Designing a minibinder against an allene oxide cyclase barrel-like protein

How does a small protein hold a surface that mixes polar strands and loops with hydrophobic patches? Polar groups that give up water need new hydrogen-bond partners, while nonpolar groups need a close fit. That is the problem posed by our target, an allene oxide cyclase barrel-like domain-containing protein from Actinomycetes.

The target sequence: MTGTAASLNRVDGAWADSTTLNFLHTLTGALRAWEAIPEVPLLTIPRAGVWEVNFQVRGVALLPAPGAANTDTGVVAGMYKNGALVAGTEAMVIYHSELAGDQGKQIQATGSRQFMHLFAAGDTVGLGAYRLGTFGSAAVVSNGDGRTYISAHWVAPEGDTPA

The 80-residue starting binder: DNDLEAFLNRDDNTTIDYSPHLPKHYKGGEIDFEDQKKAFLDAVESYGGKELSPEARKQLSEFFDQMEKNYKAEMKALEQ

Here is the predicted structure of the unmutated complex.
């Protein structure tokens, strides 16, 4: 029932220190195919109820030069719960489209989402992503400054969520 | 430890055109992925103001190589 002083000062939360993450995860799956981003540690939800989830994803995307007639590239990210995407959690991190030409490009951008979700104790939470763009390449990145992360904090017991 | 920190620590949303690093005679409609990869890596070094370490070059090369794989797979499918 009671905890230490540190435990009593915490809002019920799930998080990891994202400032230690330094990676480039190339999205090697098929176009629009979700894949987990394992470089972001899975979180375990410690208490059932309604949680506010926040995530942020830094993406990098490439277009070739010369491209096909019309080309695009992009990164879409979302929350994985228990190893599967949760529909409706998607964020468009990068979408870039242009007419074909002599230009090869790289694009970097950061996208984020905030939402409420009902969890059971023991549910795992992580990030997934997929690439857009027939001809391009895409990656999820973090650079030791916390740009890619997922976290959550408890808000209410089940049944308090508005319809 | 990771030269990619300078590349990845850019704070603004950015678009970098690496085409200026391609050979002058490079033409649209024909892709030489070795020339493009060199141009991409040169653009990263130019923007970052320093040479990439061997580890950083490998990571960025693999990232670029995925684009070549995606392109070639799509072009092969279109030929079917």
């Amino acid at each position: 029932m009671t905890g230490t002083a540190a435990s009593l000062n915490r809002v019920d939360g799930a998080w990891a220190d994202s400032t230690t993450l330094n990676f480039l995860h190339t999205l090697t799956g098929a176009l629009r195919a979700w894949e987990a981003i394992p470089e972001v540690p899975l979180l375990t939800i410690p208490r059932a109820g309604v949680w506010e989830v926040n995530f942020q994803v830094r993406g990098v995307a490439l277009l070739p030069a010369p491209g096909a007639a019309n080309t695009d590239t992009g990164v879409v990210a979302g929350m994985y719960k228990n190893g599967a995407l949760v529909a409706g959690t998607e964020a468009m991190v990068i979408y870039h489209s242009e007419l074909a030409g002599d230009q090869g490009k790289q694009i970097q951008a950061t996208g984020s989402r905030q939402f409420m979700h009902l969890f059971a104790a023991g549910d795992t939470v992580g990030l997934g992503a997929y690439r857009l763009g027939t001809f391009g390449s895409a990656a999820v990145v973090s650079n030791g400054d916390g740009r890619t992360y997922i976290s959550a904090h408890w808000v209410a017991p089940e049944g308090d969520t508005p319809a | 430890d990771n030269d990619l920190e300078a590349f990845l620590n850019r704070d603004d949303n950015t678009t970098i055109d690496y085409s200026p690093h391609l050979p002058k005679h490079y033409k649209g409609g024909e892709i030489d992925f070795e020339d493009q990869k060199k141009a991409f890596l040169d653009a990263v070094e130019s923007y970052g103001g320093k040479e990439l370490s061997p580890e950083a070059r490998k990571q960025l090369s693999e990232f670029f190589d995925q684009m070549e794989k995606n392109y070639k797979a799509e072009m092969k499918a279109l030929e079917q």

All structures here are computed, and every outcome is a prediction from the modelled interface, not a measurement.

The binder meets the site with an N-terminal loop, a short strand and two helices. Each candidate mutates the running best, initially this starting design, and is compared with it.

Q: Binder T14 pairs its backbone with target Q108. What does T14E do?

A: Predicted affinity rises, and T14E enters the running best. E14 loses that pairing and only grazes the target, so local contacts do not explain the gain. Changes elsewhere may contribute: binder I31 and M67 now meet target F135.

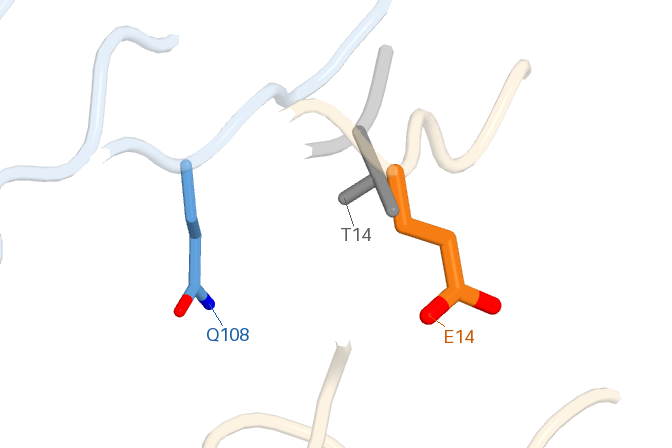
T14E near target Q108, with the old side chain gray, the new one orange and target residues blue. Throughout, dashed lines are the polar contacts of just the one model drawn; some don't hold up in repeat predictions, and the text doesn't count them.

Q: Binder T15 brushes target Q106 and I107, and binder G28 brushes target P66. What about T15Y with G28L?

A: Predicted affinity holds level, so neither is kept. Y15 rests against target K105 and I107, and L28 against P66, but added contact evidently need not pay.

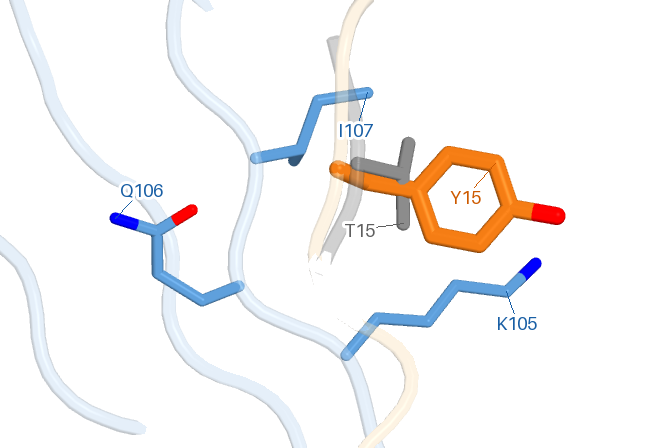
T15Y beside target K105, Q106 and I107.

Q: Binder L4 lies against target L24, while binder Y26 skims target P66. How do L4I and Y26F fare?

A: The pair is expected to hurt and is dropped. F26 settles onto P66, but I4 withdraws from L24. Isoleucine's branching may fit poorly, though neither mutation is tested alone.

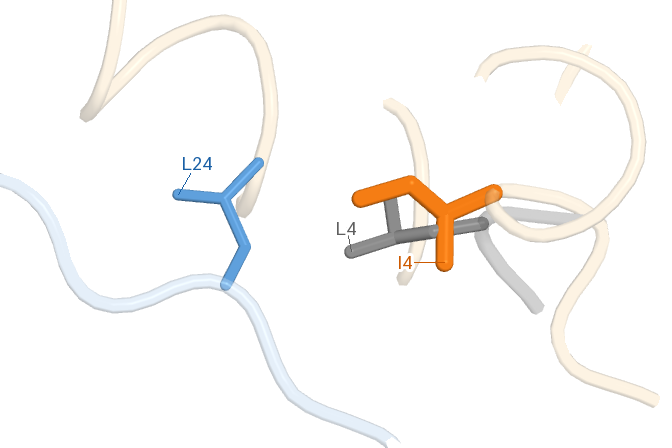
L4I beside target L24.

Q: Binder N9 has only glancing contact with target N143 and R147. What follows from N9D?

A: There is no predicted change, and N9 stays. D9 forms a salt bridge with R147 but also approaches target D145, so attraction and repulsion may cancel.

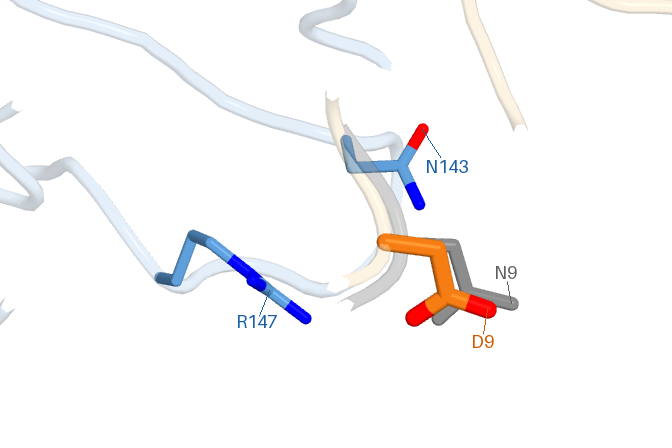
N9D with target N143 and R147.

Q: Binder F7 nestles against target L24 and Q106, its backbone hydrogen-bonded to Q108. What happens with F7S?

A: This is predicted to impair binding, so F7 remains. Serine keeps no stable contact, suggesting that the ring both covers hydrophobic surface and positions the loop.

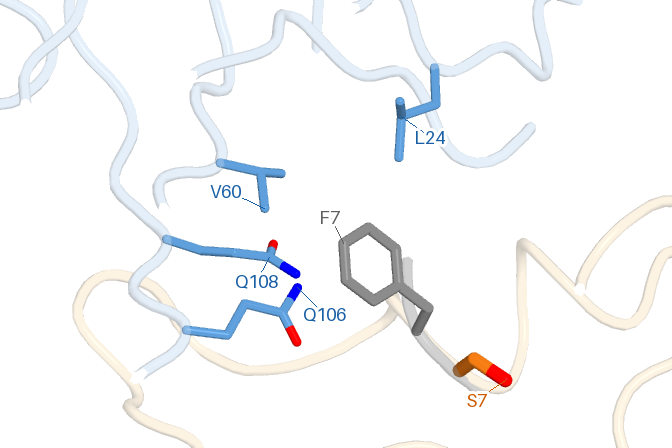
F7S amid target L24, V60, Q106 and Q108.

Q: Binder N70, on the second helix, touches target R131 and F135 and hydrogen-bonds to the G136 backbone. What does N70A bring?

A: A predicted loss, and it is discarded. Alanine retains only the F135 contact, probably lacking both the reach and the amide needed along this target loop.

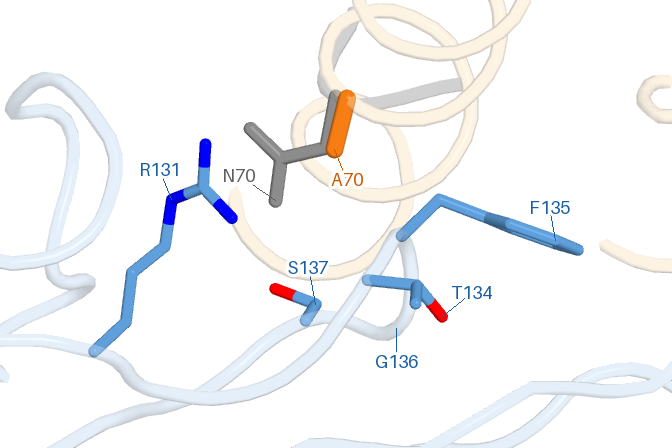
N70A with target R131 and T134 through S137.

Q: Binder N2 hydrogen-bonds to target N22 and N143, and binder E5 grazes N143. Binder R10 bonds to target Q106, leans on Q108, and holds R58 and R147 through its backbone. What of N2S, E5Q and R10H?

A: Predicted affinity is about the same, and none is adopted. S2 lets go, Q5 stays peripheral, and H10 preserves arginine's contacts, which apparently do not require its charge.

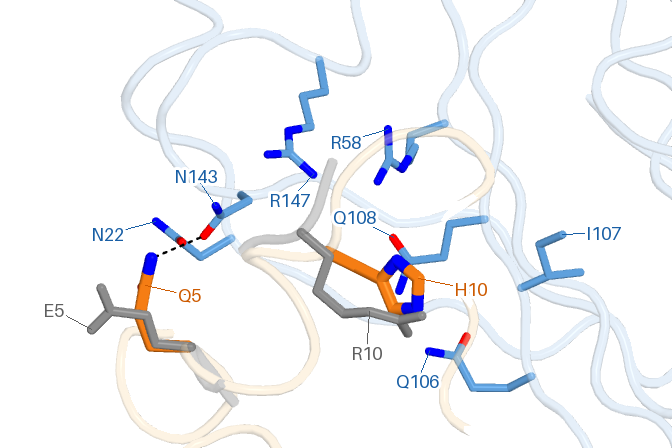
R10H and E5Q near target N22, R58, Q106, Q108, N143 and R147.

Q: Binder Y26 skims target P66, and binder L60 skims target L24. What do Y26K and L60Q do?

A: They are expected neither to help nor to hurt, and are left behind. K26 just reaches target A65 and Q60 just reaches L24, so both positions probably contribute little.

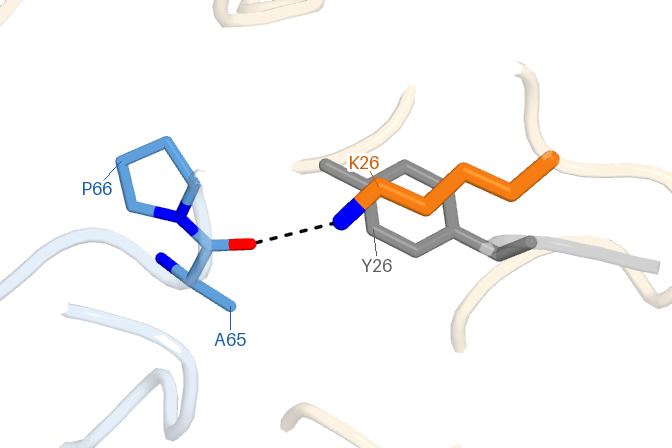
Y26K near target A65 and P66.

Q: Binder E5 hardly meets target N143. How does E5L fare?

A: Predicted affinity falls, so E5 stays. Leucine presses against N143, while binder N2 loses its hydrogen bond there and other contacts shift. A hydrophobic side chain may suit this polar spot poorly.

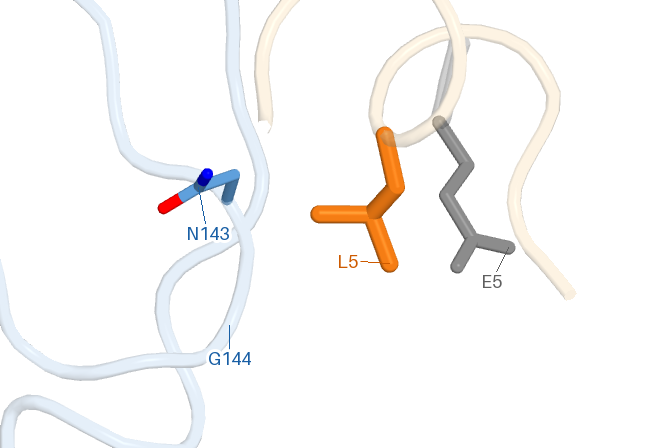
E5L beside target N143 and G144.

Q: Binder L8 covers target V141 and N143, with a backbone bond to R147, and binder R10 spans target R58, Q106, Q108 and R147. What about L8Q with R10I?

A: The prediction is essentially unchanged, and neither carries forward. Q8 leaves V141 but hydrogen-bonds to target N22 and the backbones of F23 and S142. I10 loses the Q106 and R147 bonds. Gains may offset losses.

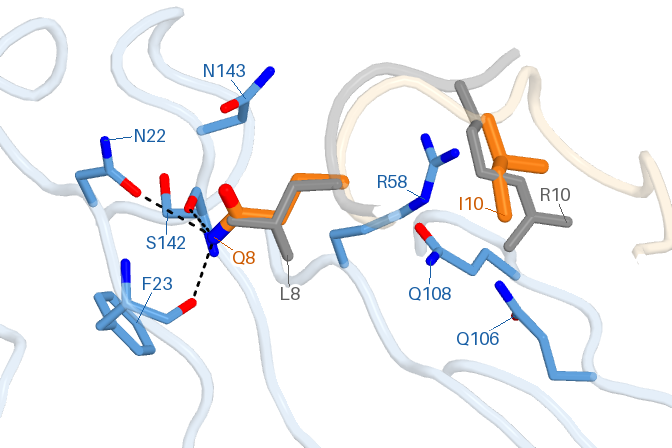
L8Q and R10I near target N22, F23, R58, Q108, S142 and N143.

Q: Binder Q66 rests on target T26 and T28. What does Q66M do?

A: Predicted affinity stays put, as does the running best. Methionine touches the same threonines, suggesting that length matters more here than the amide.

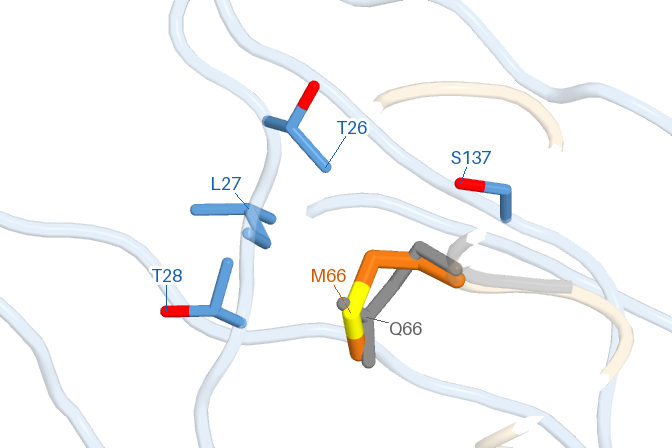
Q66M with target T26, L27, T28 and S137.

Q: Binder N2 bonds to target N22 and N143, and binder R10 to target R58, Q106 and R147. What comes of N2S with R10L?

A: No predicted gain or loss, so both are set aside. S2 disengages and L10 gives up the Q106 bond, but both backbone bonds at position 10 survive. The lost side-chain bonds seem dispensable.

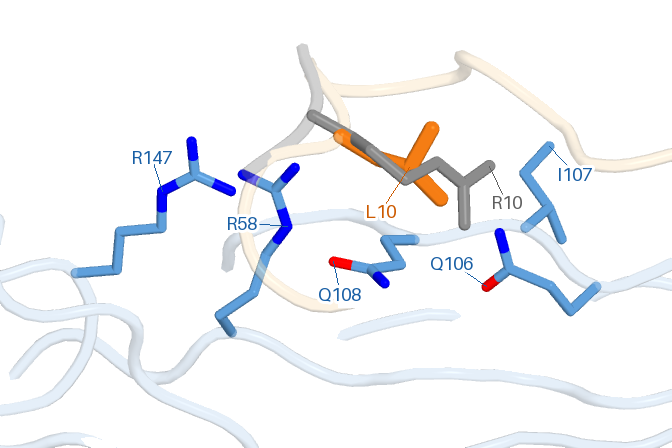
R10L near target R58, Q106, Q108 and R147.

Q: Binder N2 bonds to target N22 and N143, binder N13 pairs backbones with target Q108, and binder F40 sits on target L62. How do N2Y, N13L and F40M fare?

A: Predicted affinity is lower, and the set is dropped. Y2 touches N22 without hydrogen bonding, the Q108 pairing shifts from position 13 to binder E14, and M40 still meets L62. No single mutation can be blamed.

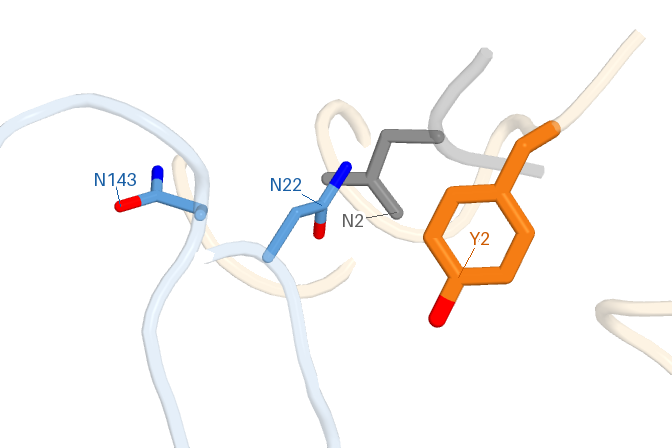
N2Y beside target N22 and N143.

Q: Again consider binder R10, among target R58, Q106, Q108 and R147. What does R10Y do alone?

A: It is expected to hurt, so arginine stays. Y10 lies against Q106 and Q108 and keeps only the R58 bond. I10 lost the same bonds without a net penalty, albeit alongside L8Q, so the bulky ring may be responsible, perhaps by shifting the binder: binder I31 and N70 stop packing against target F135.

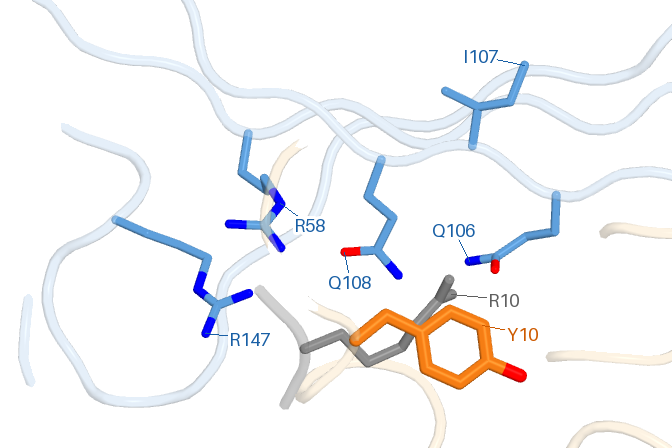
R10Y near target R58, Q106, Q108 and R147.

Q: Binder Y47 has no lasting target contact, while binder M67 lies between target L62 through P64 and F135 through S137. What about Y47K with M67F?

A: Together they are predicted to improve binding, and both join the running best. K47 remains off the interface, and F67 concentrates on L62, P64 and F135. A rigid ring plausibly suits this hydrophobic cluster, though an indirect contribution from Y47K cannot be excluded.

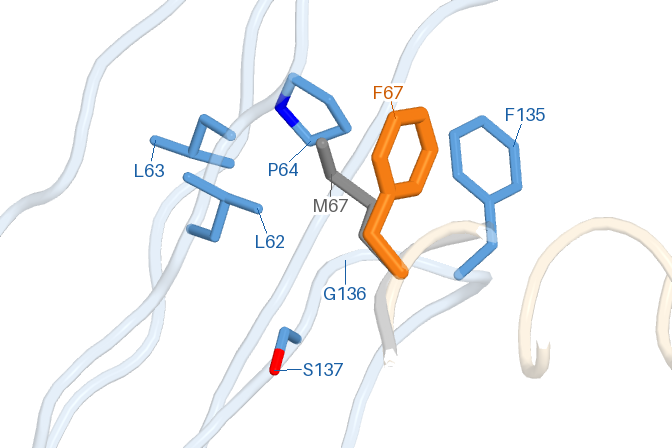
M67F amid target L62 through P64 and F135 through S137.

Q: Binder R10 now has a backbone bond to target R147, and binder S19 bonds to the backbones of target D102 and G104. What do R10M and S19K bring?

A: Predicted affinity is similar, and neither is retained. M10 adds contacts with target R58, Q106 and Q108. K19 trades its hydrogen bonds for a salt bridge with D102, possibly an even exchange.

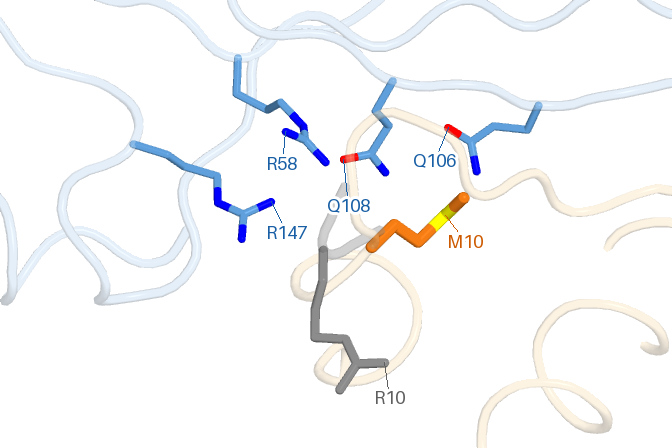
R10M near target R58, Q106, Q108 and R147.

Q: Binder E5 grazes target N143, binder N13 grazes target Q108, and binder T15 rests on target I107. What happens with E5S, N13G and T15E?

A: Predicted affinity is higher, and all three enter the running best. S5 remains peripheral, G13 and its neighbor E14 pair backbones with Q108, and E15 adds a salt bridge to target K105. Strand pairing and complementary charge are plausible reasons, but their shares cannot be separated.

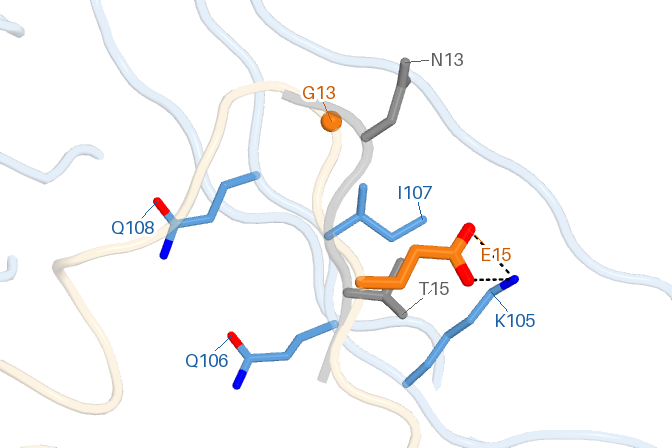
T15E and N13G along target K105 through Q108.

Q: Binder L8 covers target V141 and N143 and bonds to R147, binder G28 brushes target G67, and binder Q66 rests on target T26 and T28. What of L8S, G28Y and Q66M?

A: The result is a predicted loss, and the running best stands. S8 keeps only N143, Y28 meets target G101, and M66 keeps both threonines. Q66M alone was neutral earlier, so suspicion falls on the shortened side chain at position 8, although G28Y is not cleared.

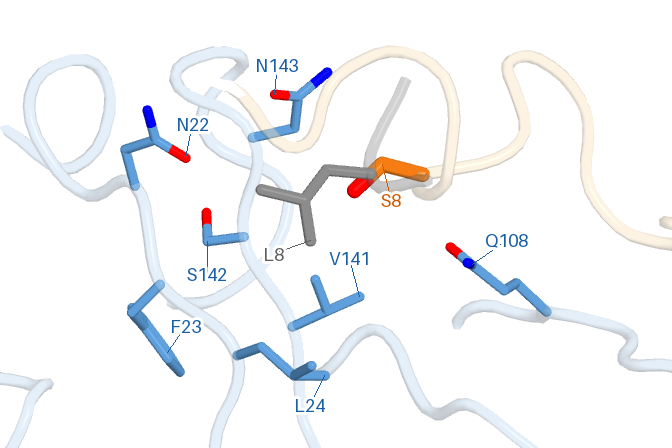
L8S near target N22 through L24, Q108 and V141 through N143.

The best design overall carries E5S, N13G, T14E, T15E, Y47K and M67F. Its modelled interface is confident, and its predicted binding is far better than the start's.

Its sequence: DNDLSAFLNRDDGEEIDYSPHLPKHYKGGEIDFEDQKKAFLDAVESKGGKELSPEARKQLSEFFDQFEKNYKAEMKALEQ

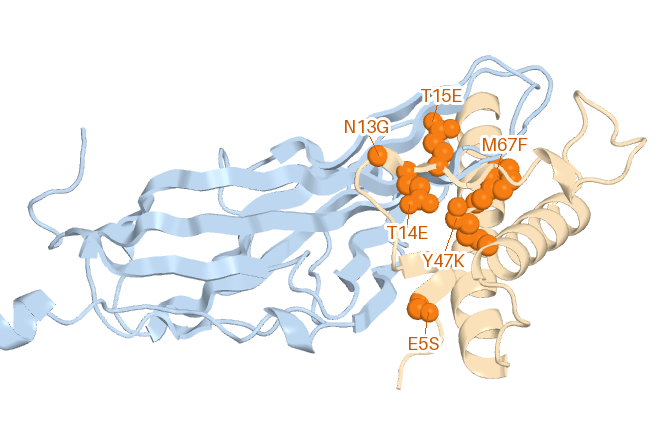
The final complex, target pale blue and binder pale orange, with side chains that differ from the start as orange spheres.

What does this target want? The predictions favor a binder strand and adjoining loop, positions 13 through 19, that pair backbones with target G104, Q106 and Q108. Glycine at 13 and glutamate at 15, facing target K105, are favored as part of a combination, and glutamate at 14 on its own.

They also favor aromatic side chains on the hydrophobic patches: binder F7 over target L24 and V60, and binder F40, F63, F64 and F67 around target L62, although F63 and F64 were never varied. Binder N70 appears to need its amide for the target G136 backbone, and position 8 a side chain with the reach of leucine or glutamine. Position 10 binds largely through its backbone and tolerates several substitutes.

The predictions argue against shrinking binder F7 or N70, placing leucine at 5 or tyrosine at 10, and assuming that every extra contact or salt bridge will help.